# Mutating a minibinder against a Xanthomonas helix-turn-helix regulator

The starting design is a 94-residue minibinder that lays two helices against its target, a helix-turn-helix transcriptional regulator from Xanthomonas. Every structure and binding outcome described here is predicted by computer, not measured.

Target sequence: MDIGVRLMQARRNAGFTLRELAALLGVAHSTLGHWENNRSVPNARHLLKIAELTGVDAYVLLTGKPSKLNQTDSDSLPLPVGKRMA

Starting design: SQRERDLALFEQALESAFDNFARGGLTESELRYLALVLILAITDALGGDIELVRQRKAKVRRYLRENYGGDPALFRTLDRVAAAEFDRFIRALQ

Backbone model:
């Protein structure tokens, strides 16, 4: 599964439209669309911000594998600001 | 192969993280987190081969020296962050 698909799934699972997440990242929604369609790759700063906003570890976004970071502190990661959870 | 492409991507992202920090675009905590994530991803892509991980540590140090060796305080900070995470995984593989 390509990185772009994982970005899209993380965005949708966090409850963001394309336009909403792009606005939070400070990029055009077409730029985020290109990332999600594997037309280009986000830089490290944008990847970090996406991970923060969606609550998906950057390792999971990059690799598609379960986060190994949870093995050291399984319940401590805070939910990101702006997530649409009740 | 997909593994080789992933490795190149992870290495490019790691260099980008150092460059962003050098330009004031990341905090040290953000840099440390990204270094942890990316070096874990690199270690996994290398199949946990300790000698290949050591070679990658040396390659990253060369990148930092070539690009930031002219600023000794910045180089020491970046090198310390990179070495800490590489050595974490090297110790785990021993």

On the binder's first helix, Leu9 meets the target's Ile3 and Val41, and Phe10 meets its Leu62 and Thr63. The second helix supplies Glu30, Tyr33, Leu34, Leu36, Val37, Leu38 and Leu40, which cover a mostly hydrophobic target surface including Ala44, Leu48, Ala58, Tyr59, Leu62 and Leu69. Further along that helix, Asp44 forms a salt bridge with target Lys68.

## 1. Phe10Arg

Binder Phe10, on the first helix, rests against target Leu62 and Thr63. What happens when arginine replaces the ring?

Result: Computed binding goes down relative to the starting design. The variant cannot be placed reliably on the target, so its contacts are unknown. A charged side chain is probably a poor partner for the nonpolar Leu62.

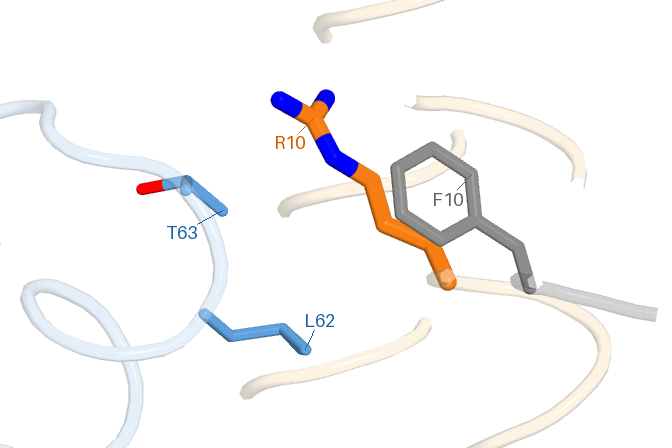
Phe10Arg beside target Leu62 and Thr63, with the old side chain in gray, the new one in orange and target residues in blue. Here and below, any dashes link polar atoms that lie close in one sampled model; the text goes by what most predictions agree on, which may be fewer bonds.

## 2. Asp44Glu

Asp44, on the binder's second helix, pairs with target Lys68. How does the same charge fare on a side chain one carbon longer?

Result: This is a predicted loss, and no dependable bound structure emerges. Salt bridges depend on geometry as well as charge, so the extra length may misplace the carboxylate.

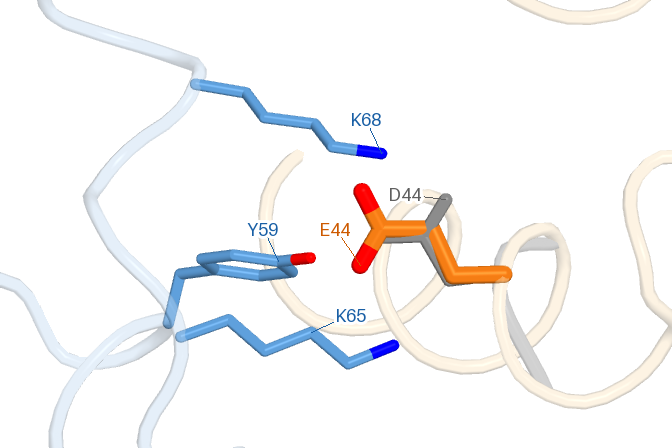
Asp44Glu, overlaid on the earlier design's pose, near target Tyr59, Lys65 and Lys68.

## 3. Leu9Met + Ala41Phe

Binder Leu9 touches target Ile3 and Val41, while Ala41 on the second helix only grazes target Tyr59 and Thr63. What follows from a flexible methionine at one site and an aromatic ring at the other?

Result: The pair is predicted to be damaging and leaves the binder's position uncertain. Phenylalanine may lack room, or methionine may fit less snugly than leucine, but the two effects cannot be separated.

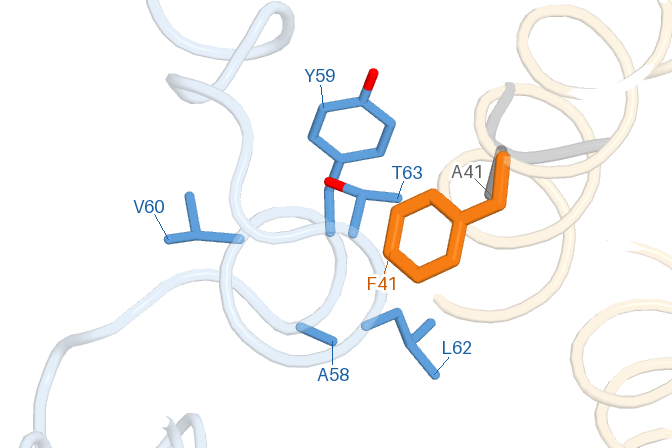
Ala41Phe, overlaid on the earlier design's pose, near target Ala58, Tyr59, Leu62 and Thr63.

## 4. Val37Leu

Val37, in the middle of the binder's second helix, contacts target Ala58, Tyr59 and Leu69. What does a slightly larger hydrophobic residue do here?

Result: Computed binding falls, with no well-defined complex to inspect. Both residues are nonpolar, so size or shape is the likely cause: leucine reaches further and branches at a different carbon.

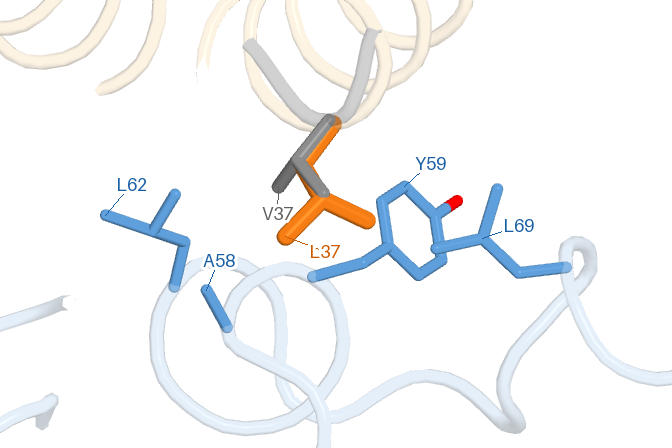
Val37Leu, superimposed on the earlier design's pose, among target Ala58, Tyr59, Leu62 and Leu69.

## 5. Glu30Lys

Glu30, early in the binder's second helix, lies against target Leu48. What is the effect of reversing its charge?

Result: The reversal is a predicted loss, and the starting design remains the running best. The variant has no trustworthy placement, and the original contact with an uncharged leucine does not explain the outcome.

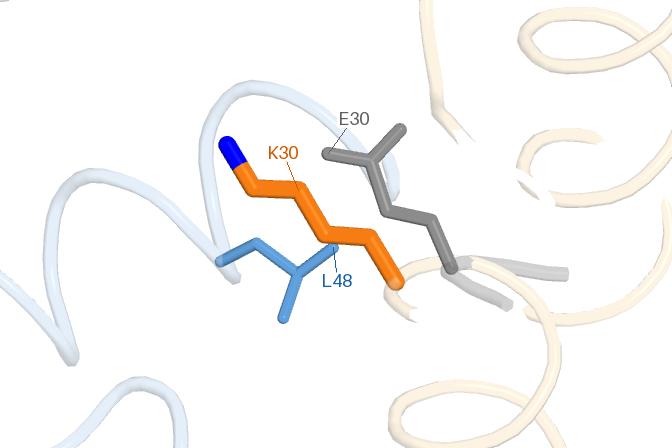
Glu30Lys next to target Leu48.

## 6. Phe10Tyr + Leu36Arg

Binder Phe10 contacts target Leu62 and Thr63, and Leu36 on the second helix contacts target Leu69. How does the design respond when the first gains a hydroxyl and the second becomes long and positive?

Result: There is a large predicted gain, and both mutations are carried forward in a new running best. Tyr10 keeps the ring's contacts. Arg36 still touches Leu69 and adds salt bridges to target Asp73 and Asp75. Elsewhere, binder Ser16 meets target Asn43 and binder Asn20 hydrogen-bonds to the backbone of target Arg45, although binder Glu30 now lies near the like charge of target Glu52. The salt bridges are a plausible source of the gain, but this variant isolates neither mutation.

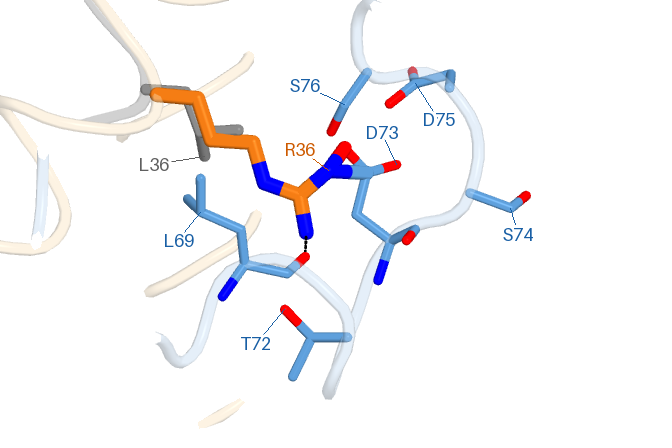
Leu36Arg with target Leu69, Asp73, Asp75 and their neighbors.

## 7. Arg36Tyr

Binder Arg36 now touches target Leu69 and pairs with Asp73 and Asp75. What happens with a neutral aromatic residue in its place?

Result: Computed binding goes down sharply. Tyr36 retains only the Leu69 contact. The binder also loses the links from its Ser16, Asn20 and Glu30 to target Asn43, Arg45 and Leu77, respectively. This suggests that arginine's pairing with the acidic stretch helps seat the whole binder at this stage.

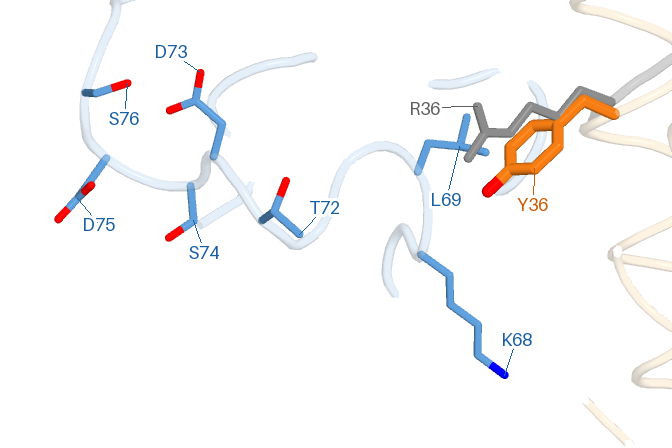
Arg36Tyr with target Lys68, Leu69, Asp73, Asp75 and their neighbors.

## 8. Leu9Phe

Leu9, on the binder's first helix, sits against target Ile3 and Val41. How does a broader, flat hydrophobic side chain compare?

Result: The mutation is predicted to be severely damaging. Phe9 keeps both partners and also reaches target Leu62, while binder Tyr33 loses touch with target Leu77. These contacts hardly account for so large a drop, though the ring may shift how the helices sit. An added contact does not guarantee a better fit.

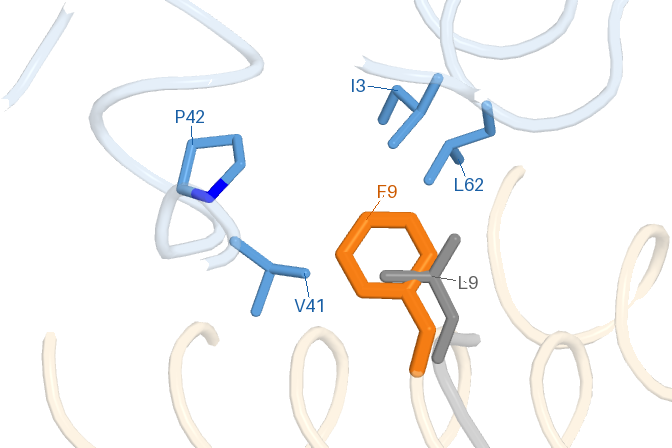
Leu9Phe beside target Ile3, Val41, Pro42 and Leu62.

## 9. Tyr10Gln

Binder Tyr10 lays its ring on target Leu62 and Thr63. What comes of exchanging it for polar, uncharged glutamine?

Result: A large predicted loss follows, with no reliable bound arrangement. Together with Phe10Arg, this suggests that the patch favors an aromatic face over a flexible polar side chain, whether charged or neutral.

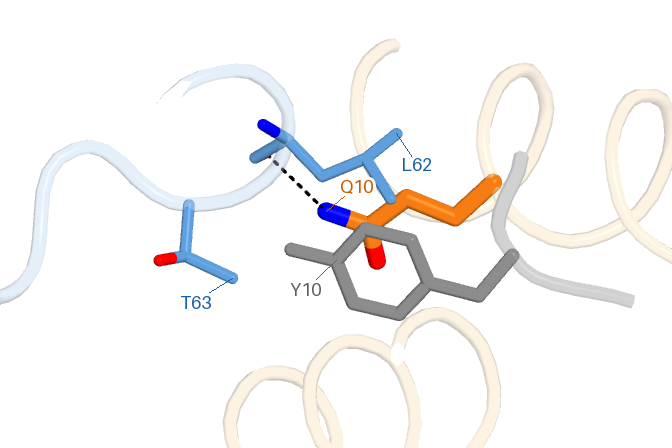
Tyr10Gln beside target Leu62 and Thr63.

## 10. Leu9Met + Leu26Arg

Binder Leu9 contacts target Ile3 and Val41, and Leu26, in the loop between the two interface helices, leans on target Arg45. What happens when they become methionine and arginine?

Result: Computed binding drops steeply, and the complex is too uncertain to interpret. Arg26 may repel target Arg45. Methionine could also contribute, since it appears in both this variant and variant 3, but neither tests it alone.

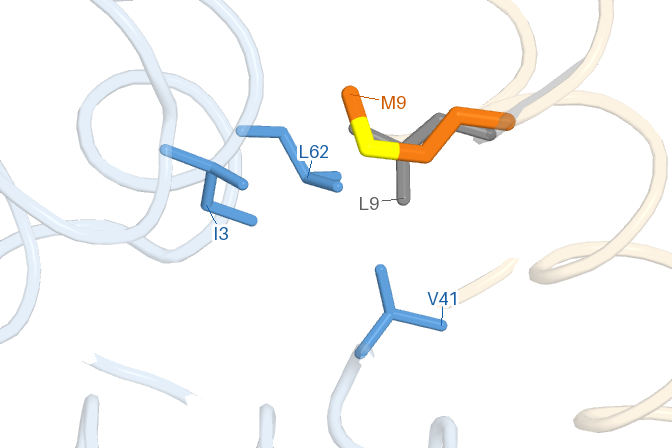
Leu9Met, overlaid on the earlier design's pose, near target Ile3, Val41 and Leu62.

## 11. Leu26Lys

In the running best, binder Leu26 still rests against target Arg45. What does lysine do at this loop position as the only mutation?

Result: It is predicted to be highly damaging, and the binder has no clear placement. Trading a nonpolar contact for a positive charge beside Arg45 is the likely problem, which also fits the variant containing Leu26Arg.

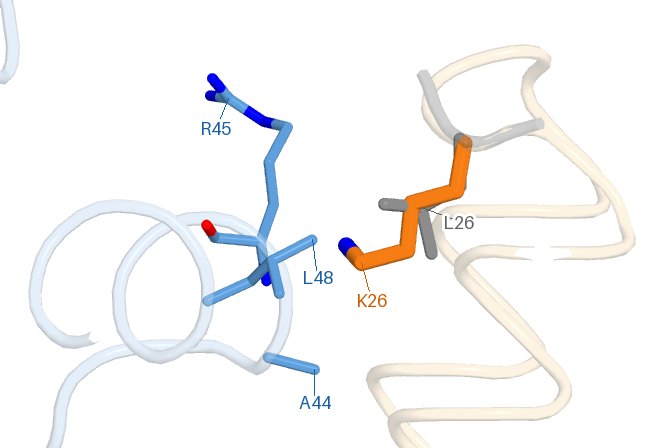
Leu26Lys, superimposed on the earlier design's pose, near target Ala44, Arg45 and Leu48.

## 12. Leu34Asn

Leu34, on the binder's second helix, nestles against target Ala44 and Leu48. How does a polar residue of similar size fare?

Result: The predicted loss is large, and no credible pose shows the new contacts. Asparagine's amide would probably give up water here without finding hydrogen-bond partners on these nonpolar side chains.

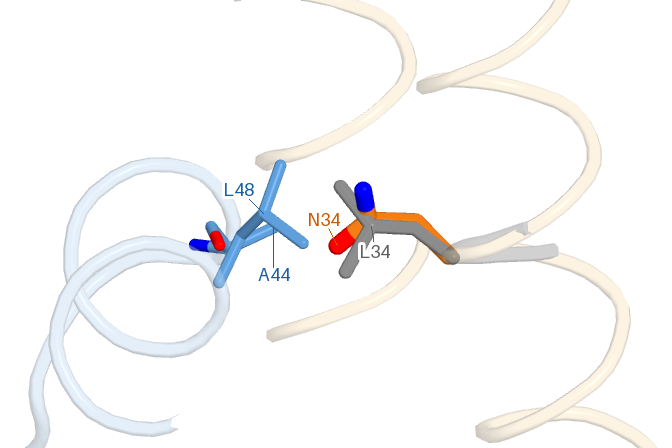
Leu34Asn, overlaid on the earlier design's pose, beside target Ala44 and Leu48.

## 13. Tyr33Asn + Val37Trp

Binder Tyr33 touches target Leu48, Leu69 and Leu77 and hydrogen-bonds to Asp57. One helical turn away, binder Val37 meets target Ala58, Tyr59 and Leu69. What if the first shrinks and the second grows?

Result: Computed binding goes down heavily, leaving the interface undefined. Asparagine removes a broad ring, and tryptophan may crowd a site where even leucine is a predicted loss. Either or both could be responsible.

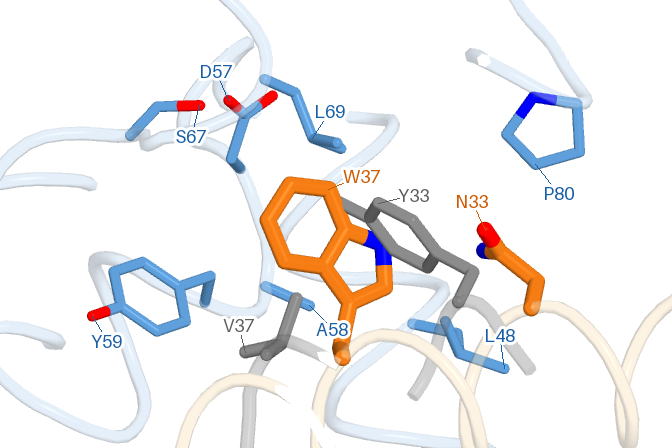
Tyr33Asn + Val37Trp among target residues including Leu48, Asp57, Ala58, Tyr59 and Leu69.

## 14. Gly25Glu

Gly25, in the binder's loop, makes only glancing contact with target Arg45. What is the effect of giving it an acidic side chain?

Result: Computed binding goes up, and Glu25 joins the running best. It lies along Arg45 and forms a salt bridge with it, so charge complementarity is the likely reason. The gain comes even though binder Arg36 parts from target Asp73 and binder Glu30 from target Leu77, which suggests those particular contacts are dispensable.

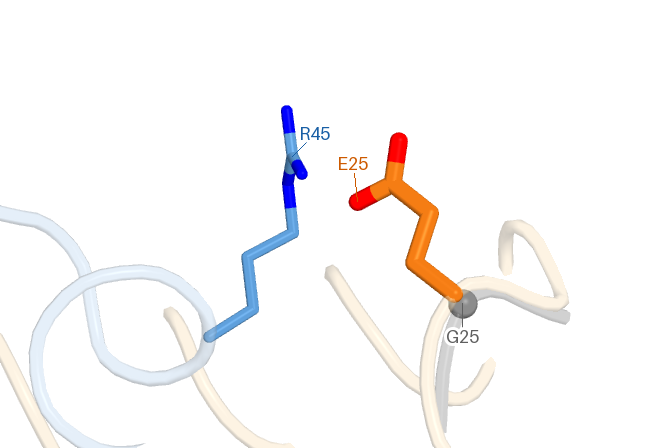
Gly25Glu next to target Arg45.

## 15. Asn20Glu + Leu34Trp

Asn20, on the binder's first helix, touches target Arg45 and hydrogen-bonds to its backbone, while binder Leu34 contacts target Ala44 and Leu48. How do an acid and a bulky double ring perform together?

Result: They produce a large predicted loss. Glu20 touches target Asn43 and Ala44 and bonds to the backbone of Ala44 and Arg45. Trp34 extends its reach to target Leu47, Ala58 and Leu62, and binder Leu26 picks up Ala44. However, binder Ser16 loses its hydrogen bond to the Ala44 backbone, Glu25 no longer lies along Arg45, and Leu9 leaves target Ile3. Tryptophan may wedge the surfaces out of register, though the glutamate could equally be at fault.

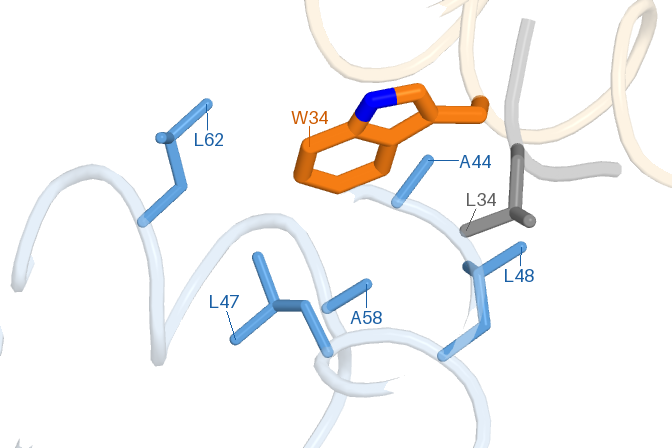
Leu34Trp among target Ala44, Leu47, Leu48, Ala58 and Leu62.

## 16. Ala13Phe

Ala13, on the binder's first helix, only brushes target Ala44. What happens when its methyl group acquires a phenyl ring?

Result: The mutation is predicted to be advantageous and is kept in the running best. Phe13 contacts target Ile3, Val41, Pro42, Asn43, Ala44, Leu47 and Leu62, while binder Leu9 gives up Ile3. The ring appears to fill a largely hydrophobic hollow that alanine leaves empty.

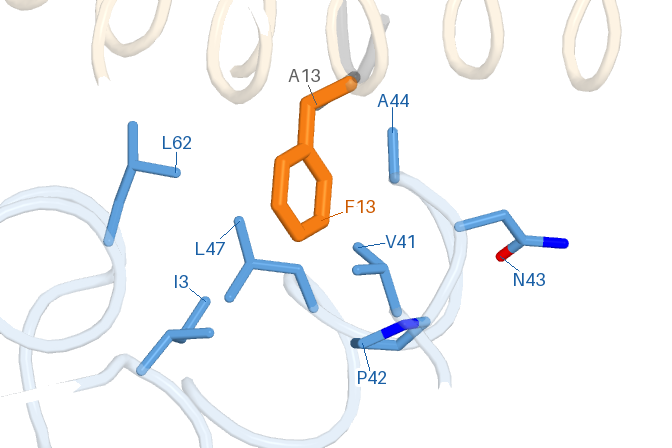
Ala13Phe with target Ile3, Val41, Pro42, Asn43, Ala44, Leu47 and Leu62.

## 17. Tyr10Phe + Tyr33Phe

Binder Tyr10 touches target Leu62 and Thr63, and binder Tyr33 now touches target Leu48 and Ala58. What does removing both hydroxyl groups do?

Result: The pair is predicted to be tolerated, with computed binding about level, and the running best keeps its tyrosines. Both rings hold their partners, and Phe33 gains target Leu69 as binder Leu40 loses it. Unless opposing effects cancel, the rings matter more than the hydroxyls. This also points indirectly to Leu36Arg as the main contributor in variant 6.

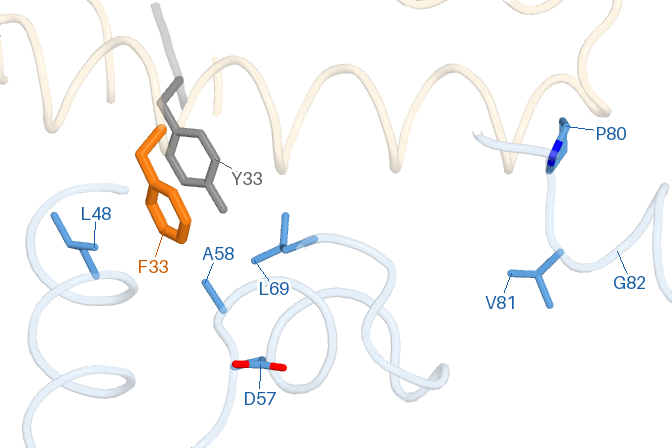
Tyr33Phe near target residues including Leu48, Asp57, Ala58 and Leu69.

## 18. Phe13Arg

Binder Phe13 is surrounded by target Ile3, Leu47, Leu62 and the stretch from Val41 to Ala44. How does another large residue, the charged arginine, compare?

Result: Computed binding falls far below that of the running best, and the variant cannot be positioned with confidence. Size alone seems insufficient, probably because burying a charge among these mostly nonpolar residues is costly.

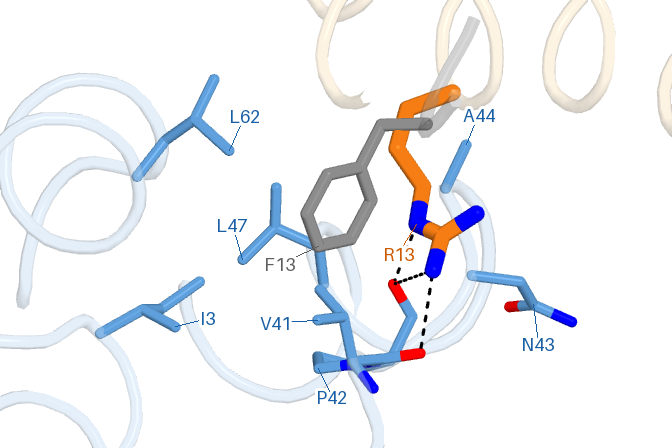
Phe13Arg with target Ile3, Val41, Pro42, Asn43, Ala44, Leu47 and Leu62.

## The overall best design

The best design is variant 16, which carries Phe10Tyr + Ala13Phe + Gly25Glu + Leu36Arg. It shows a large predicted gain over the start, and its interface is modelled with confidence.

Final sequence: SQRERDLALYEQFLESAFDNFARGELTESELRYLARVLILAITDALGGDIELVRQRKAKVRRYLRENYGGDPALFRTLDRVAAAEFDRFIRALQ

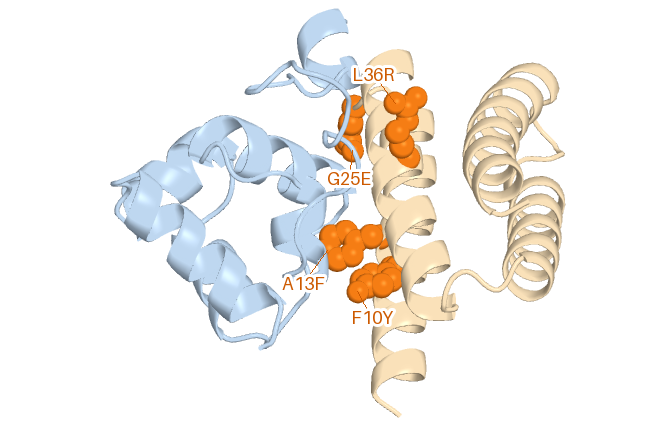
The whole final complex, with the target in pale blue, the binder in pale orange and the side chains that differ from the start as orange spheres.

## What this target wants from a binder

The predictions favor a closely fitted hydrophobic center. On the binder's first helix, that means phenylalanine at position 13, among target Ile3, Val41, Leu47 and Leu62, and tyrosine or phenylalanine at 10, against target Leu62 and Thr63. On the second helix, it means a ring at 33 and leucine at 34 around target Leu48, with compact valine at 37 against target Ala58 and Tyr59.

Around this center, the predictions favor complementary polar groups. Target Arg45 takes an acid at binder position 25 and a nonpolar leucine at 26, while binder Ser16 and Asn20 hydrogen-bond to the backbone of target Ala44 and Arg45. Arginine is favored at binder position 36, although its salt bridges are absent from the final model, leaving its role uncertain. Aspartate is preferred to glutamate at binder position 44, where it pairs with target Lys68 at the start and Lys65 in the final design.

The predictions argue against flexible polar or charged residues at binder positions 10, 13 and 34, positive charge at 26 or 30, and extra bulk at 9 or 37. Of the larger hydrophobic side chains tried, the one favored is at position 13, where the target appears to have room for it.